Side-chain changes in a minibinder against a Fusobacterium PTS subunit IIB

The target is subunit IIB of a mannose/fructose/N-acetylgalactosamine phosphotransferase system (PTS) transporter from Fusobacterium. The site is a short helix together with the neighbouring loops and strands.

Target sequence: MIKFCRIDDKLLHGQIVMAWTRFVGAEHIVVVNDEAAQDQFKKMTLGLAKPAGVGLSVFTVEEAIKKLGAGTKKVIMVVTGNTNDALRLAERISEIKEINYGGIRQKENAQKYGDAVFLDEKDIENSKKILEKGVEINIQQLPTHPIVYLKNLL

Starting binder, 68 residues in three helices: DPFYENLEGMGDTKEGRLKLIAAAMRYAKRMMKKYAKSGKNNKKKIKYYRKAYKKLLKMYKALKASPQ

Modelled complex:
């Protein structure tokens, strides 16, 4: 069961990932990132960043579609690094009903939509396609922070 | 990836985390040496692993000093 799906451009960001894992009751974290899935060193550092007692898998986007599309009884938290990959997941995994925009760093030509969420023109294009699929987008860095829905800011 | 499977439980204890951090530091150091010897435009890769090594060392020292 995919309980939570999040964008964080740092993938597993220390205390933030711990707070969300506890809040969600996640038994397993699935990190979805093509580069990280093929990088042994990055997998080691992700293993250091995960909360204790929680499983970790690191998949390419295509591996994630195959593995998560089959379904599971475990409570799963999905983390990906950008809006393009989030769109690819939302298009192919019907269980994803909502995506948390947790961390998308400032970059050239990006506008601020939250304390840690900066969206450029491509990010907005991808986000609109996610919304068109009937997938909600919330902006919330930590579980204790107020929820803002991106559709209300477009 | 059999190495990936071996990491599953190591991060759950102080001793396991120290071993994992040390392994990651050795890997980063090997990669810095590898890319320095190639003599090509590898400055970005060397900087990546040097930065990662510094972070790992800071984590190692902090964890080793912890009361747990």
């Amino acid at each position: 069961m995919i309980k939570f799906c999040r964008i964080d451009d740092k993938l597993l960001h220390g205390q933030i990932v711990m707070a969300w894992t506890r809040f969600v009751g996640a038994e397993h974290i699935v990190v979805v990132n093509d580069e990280a899935a093929q990088d042994q060193f990055k997998k080691m550092t992700l293993g250091l960043a995960k909360p204790a007692g929680v499983g970790l898998s690191v998949f390419t986007v295509e591996e994630a579609i195959k593995k998560l599309g089959a379904g599971t009884k475990k409570v799963i938290m999905v983390v990906t690094g950008n809006t393009n990959d989030a769109l690819r997941l939302a298009e192919r995994i019907s269980e994803i009903k909502e995506i948390n925009y947790g961390g998308i760093r400032q970059k050239e030509n990006a506008q601020k939509y939250g304390d840690a969420v900066f969206l450029d023109e491509k990010d907005i294009e991808n986000s609109k396609k996610i919304l068109e699929k009937g997938v909600e987008i919330n902006i919330q860095q930590l579980p204790t922070h107020p929820i803002v829905y991106l559709k209300n800011l477009l | 990836d059999p190495f990936y499977e071996n990491l599953e439980g190591m991060g759950d204890t102080k001793e396991g985390r120290l071993k994992l951090i040390a392994a990651a530091m050795r890997y980063a150091k090997r990669m810095m040496k590898k890319y320095a010897k190639s003599g090509k435009n590898n400055k970005k890769k060397i900087k990546y692993y040097r930065k990662a090594y510094k972070k790992l060392l800071k984590m190692y020292k902090a964890l080793k000093a912890s009361p747990q």

The target helix carries the hydrophobic residues F41, M44 and L48, and leads into a loop containing K50 and G53. Nothing here is measured: all structures and binding effects are computational predictions. Each step alters the baseline, meaning the best design so far, which is initially the starting binder. Swaps always refer to binder residues.

Should L20F be made, recognition of the target is predicted to deteriorate. Binder L20, in helix 2, packs against target L48, and with phenylalanine there the binder can no longer be placed reliably. A rigid aromatic ring may fit poorly where a leucine sits. The baseline is unchanged.

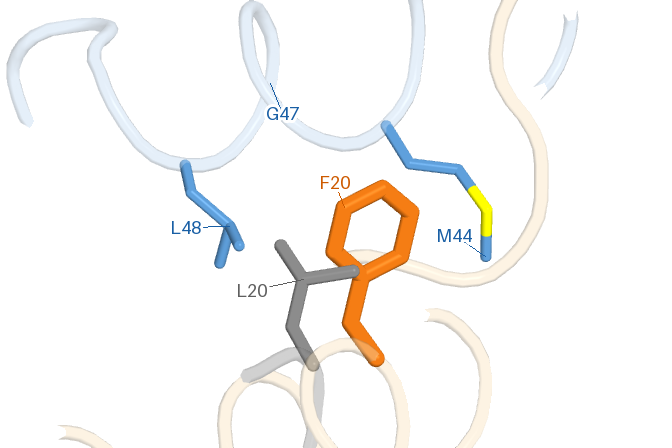
L20F near target M44, G47 and L48, with the old side chain in gray, the new one in orange and the target's residues in blue. Throughout, dashed lines are the polar contacts of just the one model drawn; the discussion ignores those that don't recur across predictions.

With D12N/Y27F/M59Y, the modelled complex seems far more loosely bound. In the baseline, D12 in helix 1 forms a salt bridge with target K50 and a hydrogen bond to the backbone of target G53. Binder Y27 in helix 2 rests on target F41, and binder M59 in helix 3 on target L48. The variant's position is uncertain. Losing the charge that pairs with the lysine is a plausible cause, but the three swaps cannot be separated, and all are dropped.

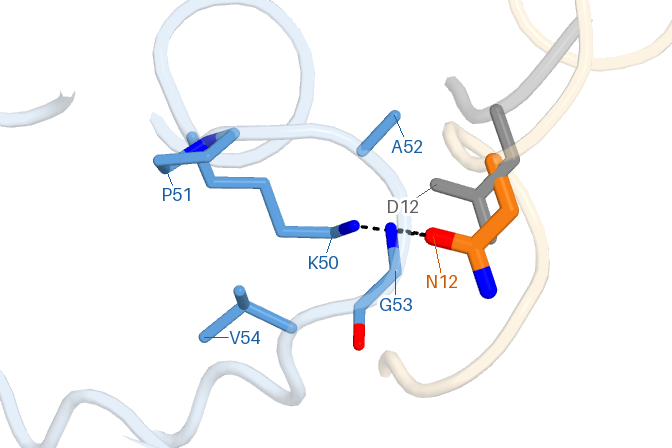
D12N beside the target loop from K50 to V54.

When E8H/G11N/L20I is applied, predicted binding persists about unchanged. In helix 1, H8 loses the glutamate's faint contact with the target, while N11 gains a hydrogen bond to the backbone of target G47. Binder I20 packs on target L48 as leucine did, suggesting that an aliphatic side chain of the same size is acceptable. The baseline stays.

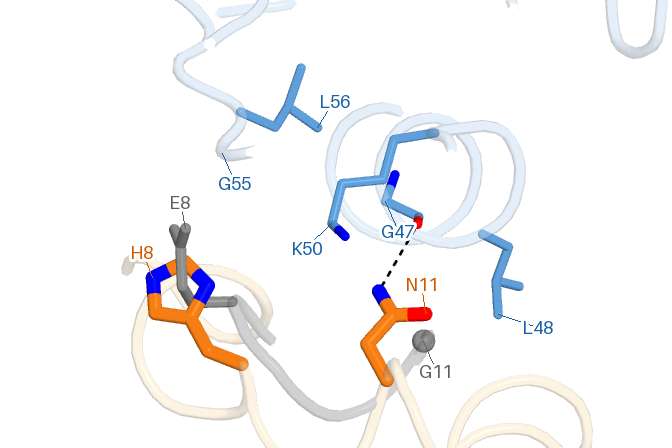
E8H and G11N with target G47, L48, K50, G55 and L56.

One would expect the L7F/E8I/L20P variant to bind more weakly than the baseline. Binder L7 and E8 only graze the target from helix 1, whereas L20 lies against target L48. No dependable binding arrangement emerges. Proline lacks the backbone NH that a helix uses for hydrogen bonding, so L20P is a suspect, though it is not tested alone. The swaps are discarded.

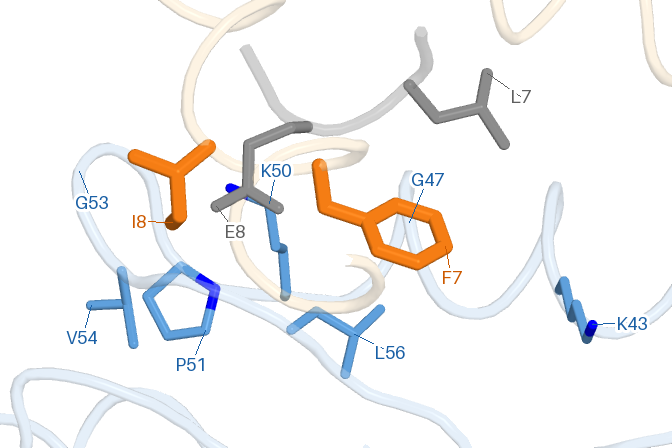
E8I and L7F, laid onto the earlier design's pose, near target K43, K50, V54 and L56.

Should A28V be made, predicted recognition deteriorates sharply. The methyl group of binder A28, in helix 2, packs on target F41, and valine leaves the docking uncertain. The likely reading is that there is too little room beside the ring for a branched side chain. Alanine is retained.

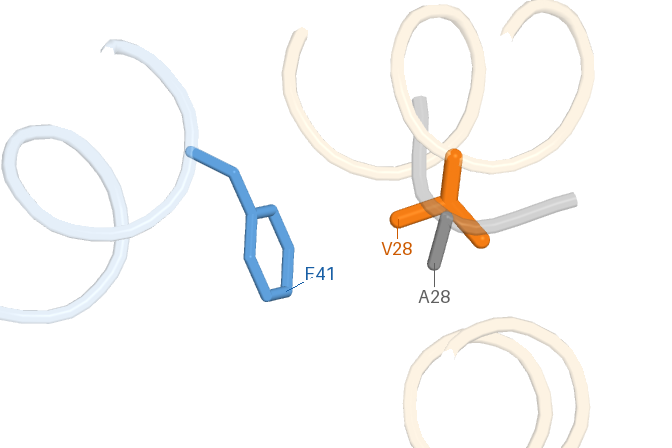
A28V beside target F41.

With I21S, the modelled complex seems more tightly bound. Binder I21 in helix 2 packs on target L48, which the small, polar serine only brushes. The contacts do not explain the gain, although less bulk might let neighbouring residues settle better. I21S enters the baseline.

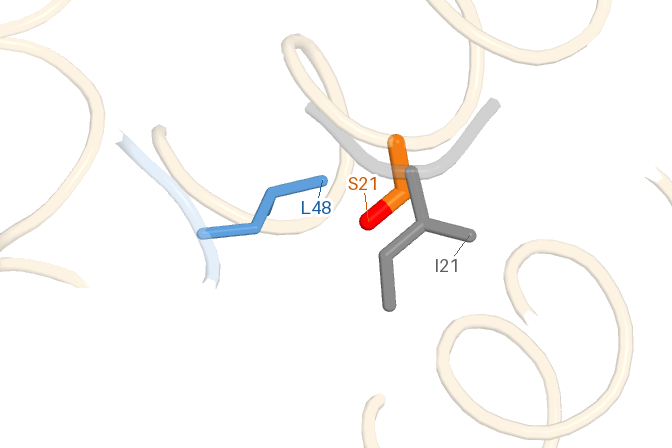
I21S beside target L48.

When D1M/L7K/G11A is applied, binding is expected to strengthen. At the binder's N-terminus, M1 gives up the aspartate's salt bridge with target K43 and lightly touches target K67. In helix 1, K7 loses the leucine's packing on target K43, and A11 makes no lasting contact. These losses do not account for the result. Alanine favors a helix more than glycine does, which may contribute. All three swaps are carried forward.

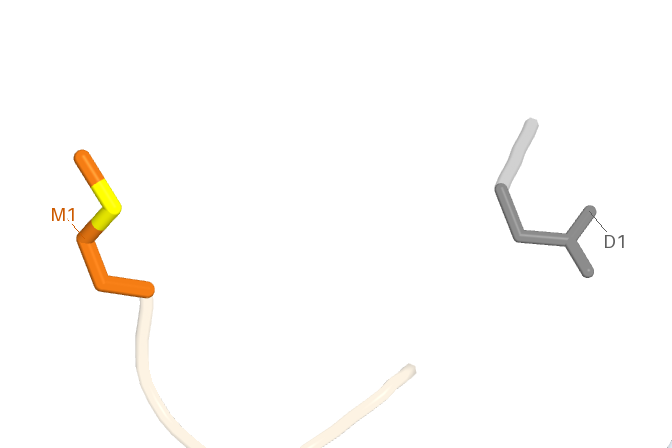
D1M, with the old binder laid onto the new pose and no target residue close enough to be drawn.

One would expect the Y4F/A11P/Y49R variant to bind much more weakly. In helix 1, F4 loses the tyrosine's light contact with target H28 and S57, and proline may distort the backbone. In helix 3, R49 exchanges packing on target F41 for a salt bridge with target D39. Binder Y27 gains target M44, while binder F3 leaves target L68 and T72. The new salt bridge evidently cannot offset the combined cost, and the baseline stands.

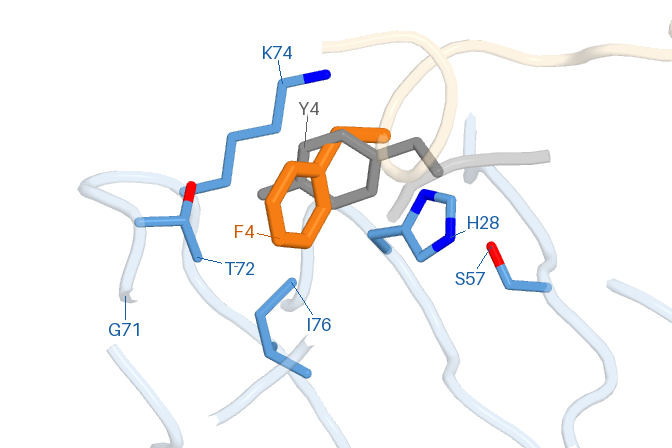
Y4F near target H28, S57, T72 and I76.

Should E8A/A52G/M59F be made, recognition is predicted to improve. Binder A8 in helix 1 lightly touches target K50 and V54. In helix 3, G52 has less contact with target F41 than alanine had, and F59 takes over the methionine's packing on target L48. The binder shifts: its Y27 now packs on target M44, its Y48 hydrogen-bonds to target D39, and its F3 leaves target L68 and T72. Extra room at target F41 and a broad hydrophobic ring at target L48 may together seat it better. The three swaps join the baseline, with the credit shared.

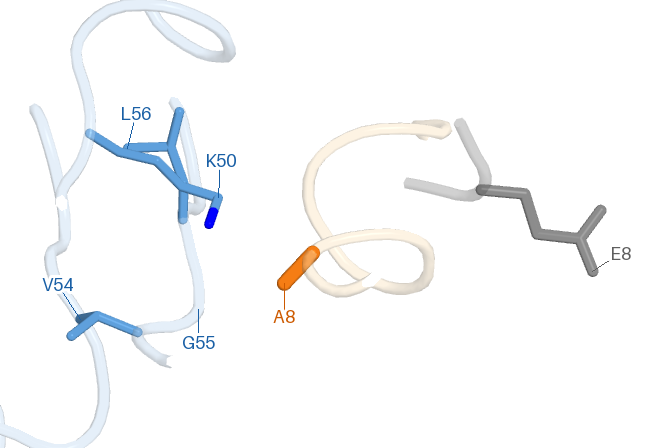
E8A near target K50, V54, G55 and L56, with the old binder laid onto the new pose.

With A23I, the modelled complex seems about as tightly bound. This helix 2 position only skims target M44 with either side chain, so it probably lies at the rim of the interface. Binder F3 gains packing on target K67 and T72, while binder L20 loses target G47. The swap is not kept.

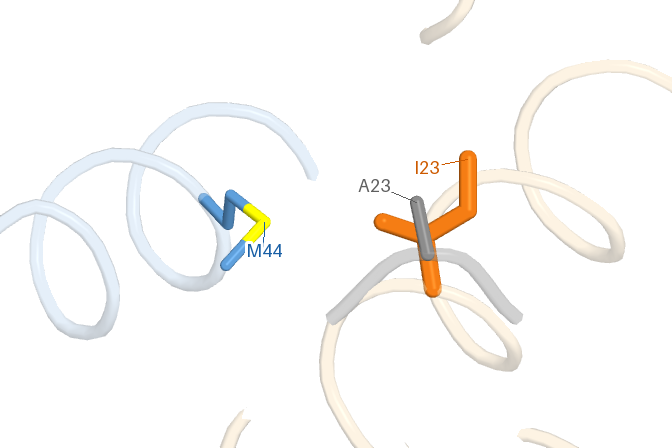
A23I beside target M44.

When P2S/G9K/K19E is applied, predicted binding weakens greatly. These positions, in the N-terminal loop, helix 1 and helix 2 respectively, have no persistent target contact before or after, yet the binder moves. Direct contacts offer no explanation, and an effect on the binder's own shape or charge distribution is possible. The baseline remains.

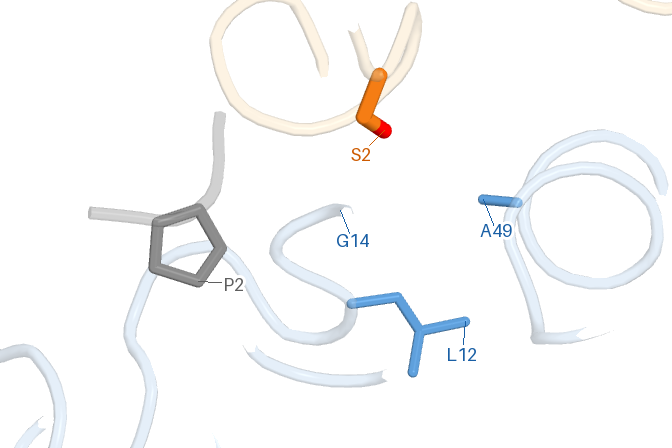
P2S with target L12, G14 and A49, the old binder laid onto the new pose.

One would expect the Y4I/R17I/Y27R variant to bind far more weakly. Binder Y4 now packs on target K43, whereas I4 only brushes the target strand around S57. Binder R17, in helix 2, packs on target L48 and hydrogen-bonds to its backbone, a bond that an isoleucine side chain cannot make. Binder R27 keeps little of the tyrosine's packing on target Q40, F41 and M44. The binder shifts, plausibly because several supports go at once, and the swaps are rejected.

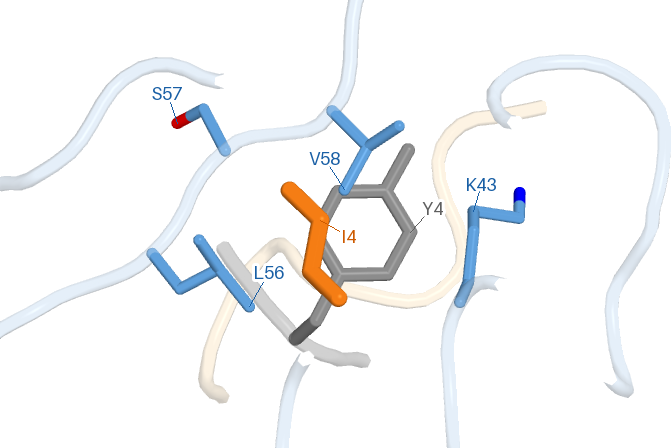
Y4I near target K43, L56, S57 and V58.

Should A22L/A23I/K51S be made, predicted recognition continues essentially unaltered. Binder positions 22 in helix 2 and 51 in helix 3 stay clear of the target. Binder I23 again just reaches target M44, and binder L20 again loses target G47. Added hydrophobic bulk seems to achieve little where it has almost nothing to cover, and the baseline is retained.

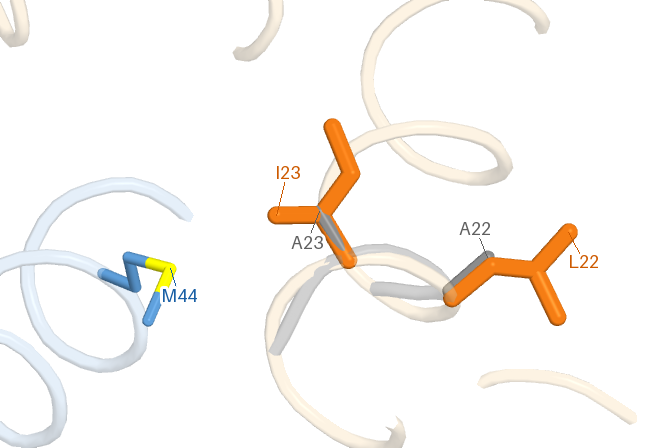
A23I and A22L near target M44.

With R17S/Y48L/F59N, the modelled complex seems much more loosely bound. Binder S17 loses the hydrogen bond to the backbone of target L48, and the polar N59 no longer packs on that leucine. Leucine at binder position 48, in helix 3, keeps neither the tyrosine's hydrogen bond to target D39 nor its packing on target F41. The binder shifts, probably because its hold loosens at both ends of the target helix. None of the swaps is kept.

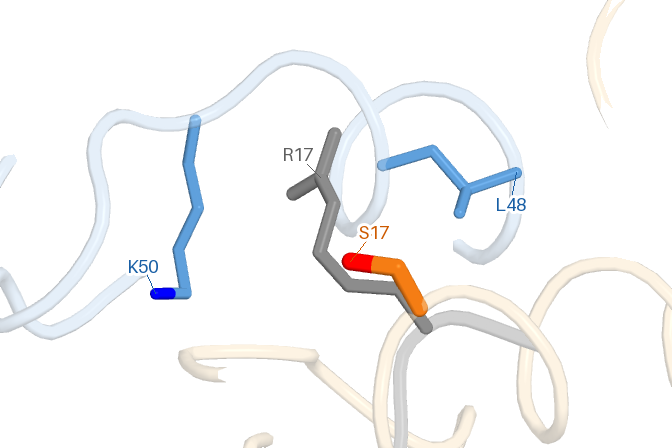
R17S near target L48 and K50.

When A24I/Y48W/F59M is applied, binding should weaken markedly, according to the prediction. Binder A24 in helix 2 packs on target M44, where isoleucine may be too large. Tryptophan at binder position 48 lacks the hydroxyl suited to target D39, and F59M restores the original methionine at the position facing target L48. The variant has no reliable placement, so these explanations are tentative. The baseline holds.

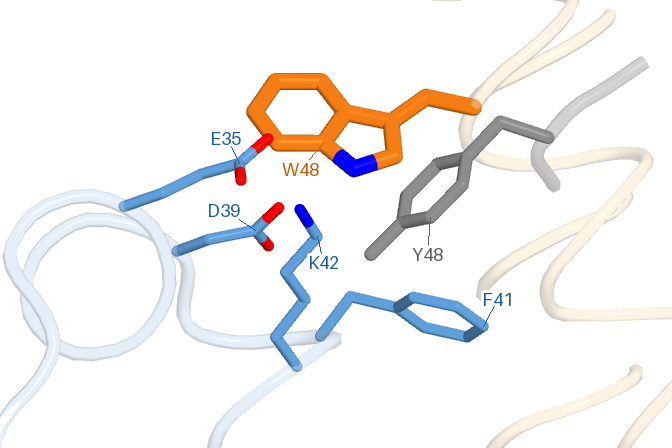
Y48W with target E35, D39, F41 and K42.

One would expect the F3Y/Y4K/A28I variant to bind far more weakly. In helix 1, Y3 gains packing on target F59, while K4 loses the tyrosine's contact with target K43 and only grazes target L56. Binder I28 still packs on target F41, but the result resembles that of A28V and is consistent with crowding there, though the other swaps may contribute. These swaps are set aside.

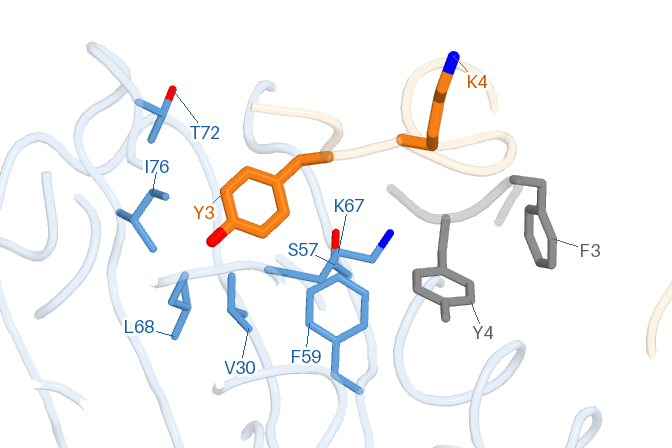
F3Y and Y4K near target S57, F59, L68 and T72, with the old binder laid onto the new pose.

The best design carries D1M/L7K/E8A/G11A/I21S/A52G/M59F. It is predicted to bind far better than the starting binder, and its interface is modelled with confidence.

Final binder sequence: MPFYENKAGMADTKEGRLKLSAAAMRYAKRMMKKYAKSGKNNKKKIKYYRKGYKKLLKFYKALKASPQ

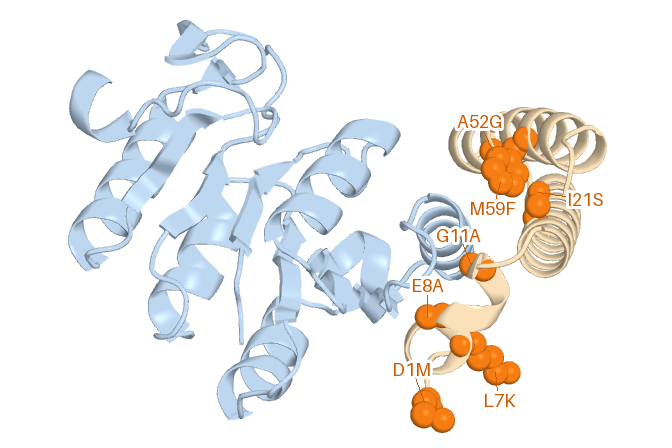
The whole final complex, with the target in pale blue, the binder in pale orange and the side chains that differ from the start as orange spheres.

The predictions favor a binder that fits closely around the hydrophobic face of the target helix. Target F41 is best surrounded by binder Y27, Y48, Y49 and L56, with a small alanine at 28 and, in the best design, glycine at 52. Target M44 takes binder L20, A24 and Y27. Target L48 suits an aliphatic residue such as leucine at binder position 20 and phenylalanine at 59, with serine preferred over isoleucine at 21.

Polar contacts border this core. Binder D12 meets target K50 and the backbone of G53, binder R17 meets the backbone of target L48, and binder Y48 meets target D39. In helix 1, binder Y4 packs on target K43, and binder E5 makes a backbone hydrogen bond with target L56. Every variant that replaces binder Y4, D12, R17, Y27 or Y48 is predicted to fare much worse, though always alongside other swaps. The predictions also argue against branched side chains at binder position 28, phenylalanine at 20 and, less directly, proline within the helices, and they show no benefit from extra bulk at 22 or 23.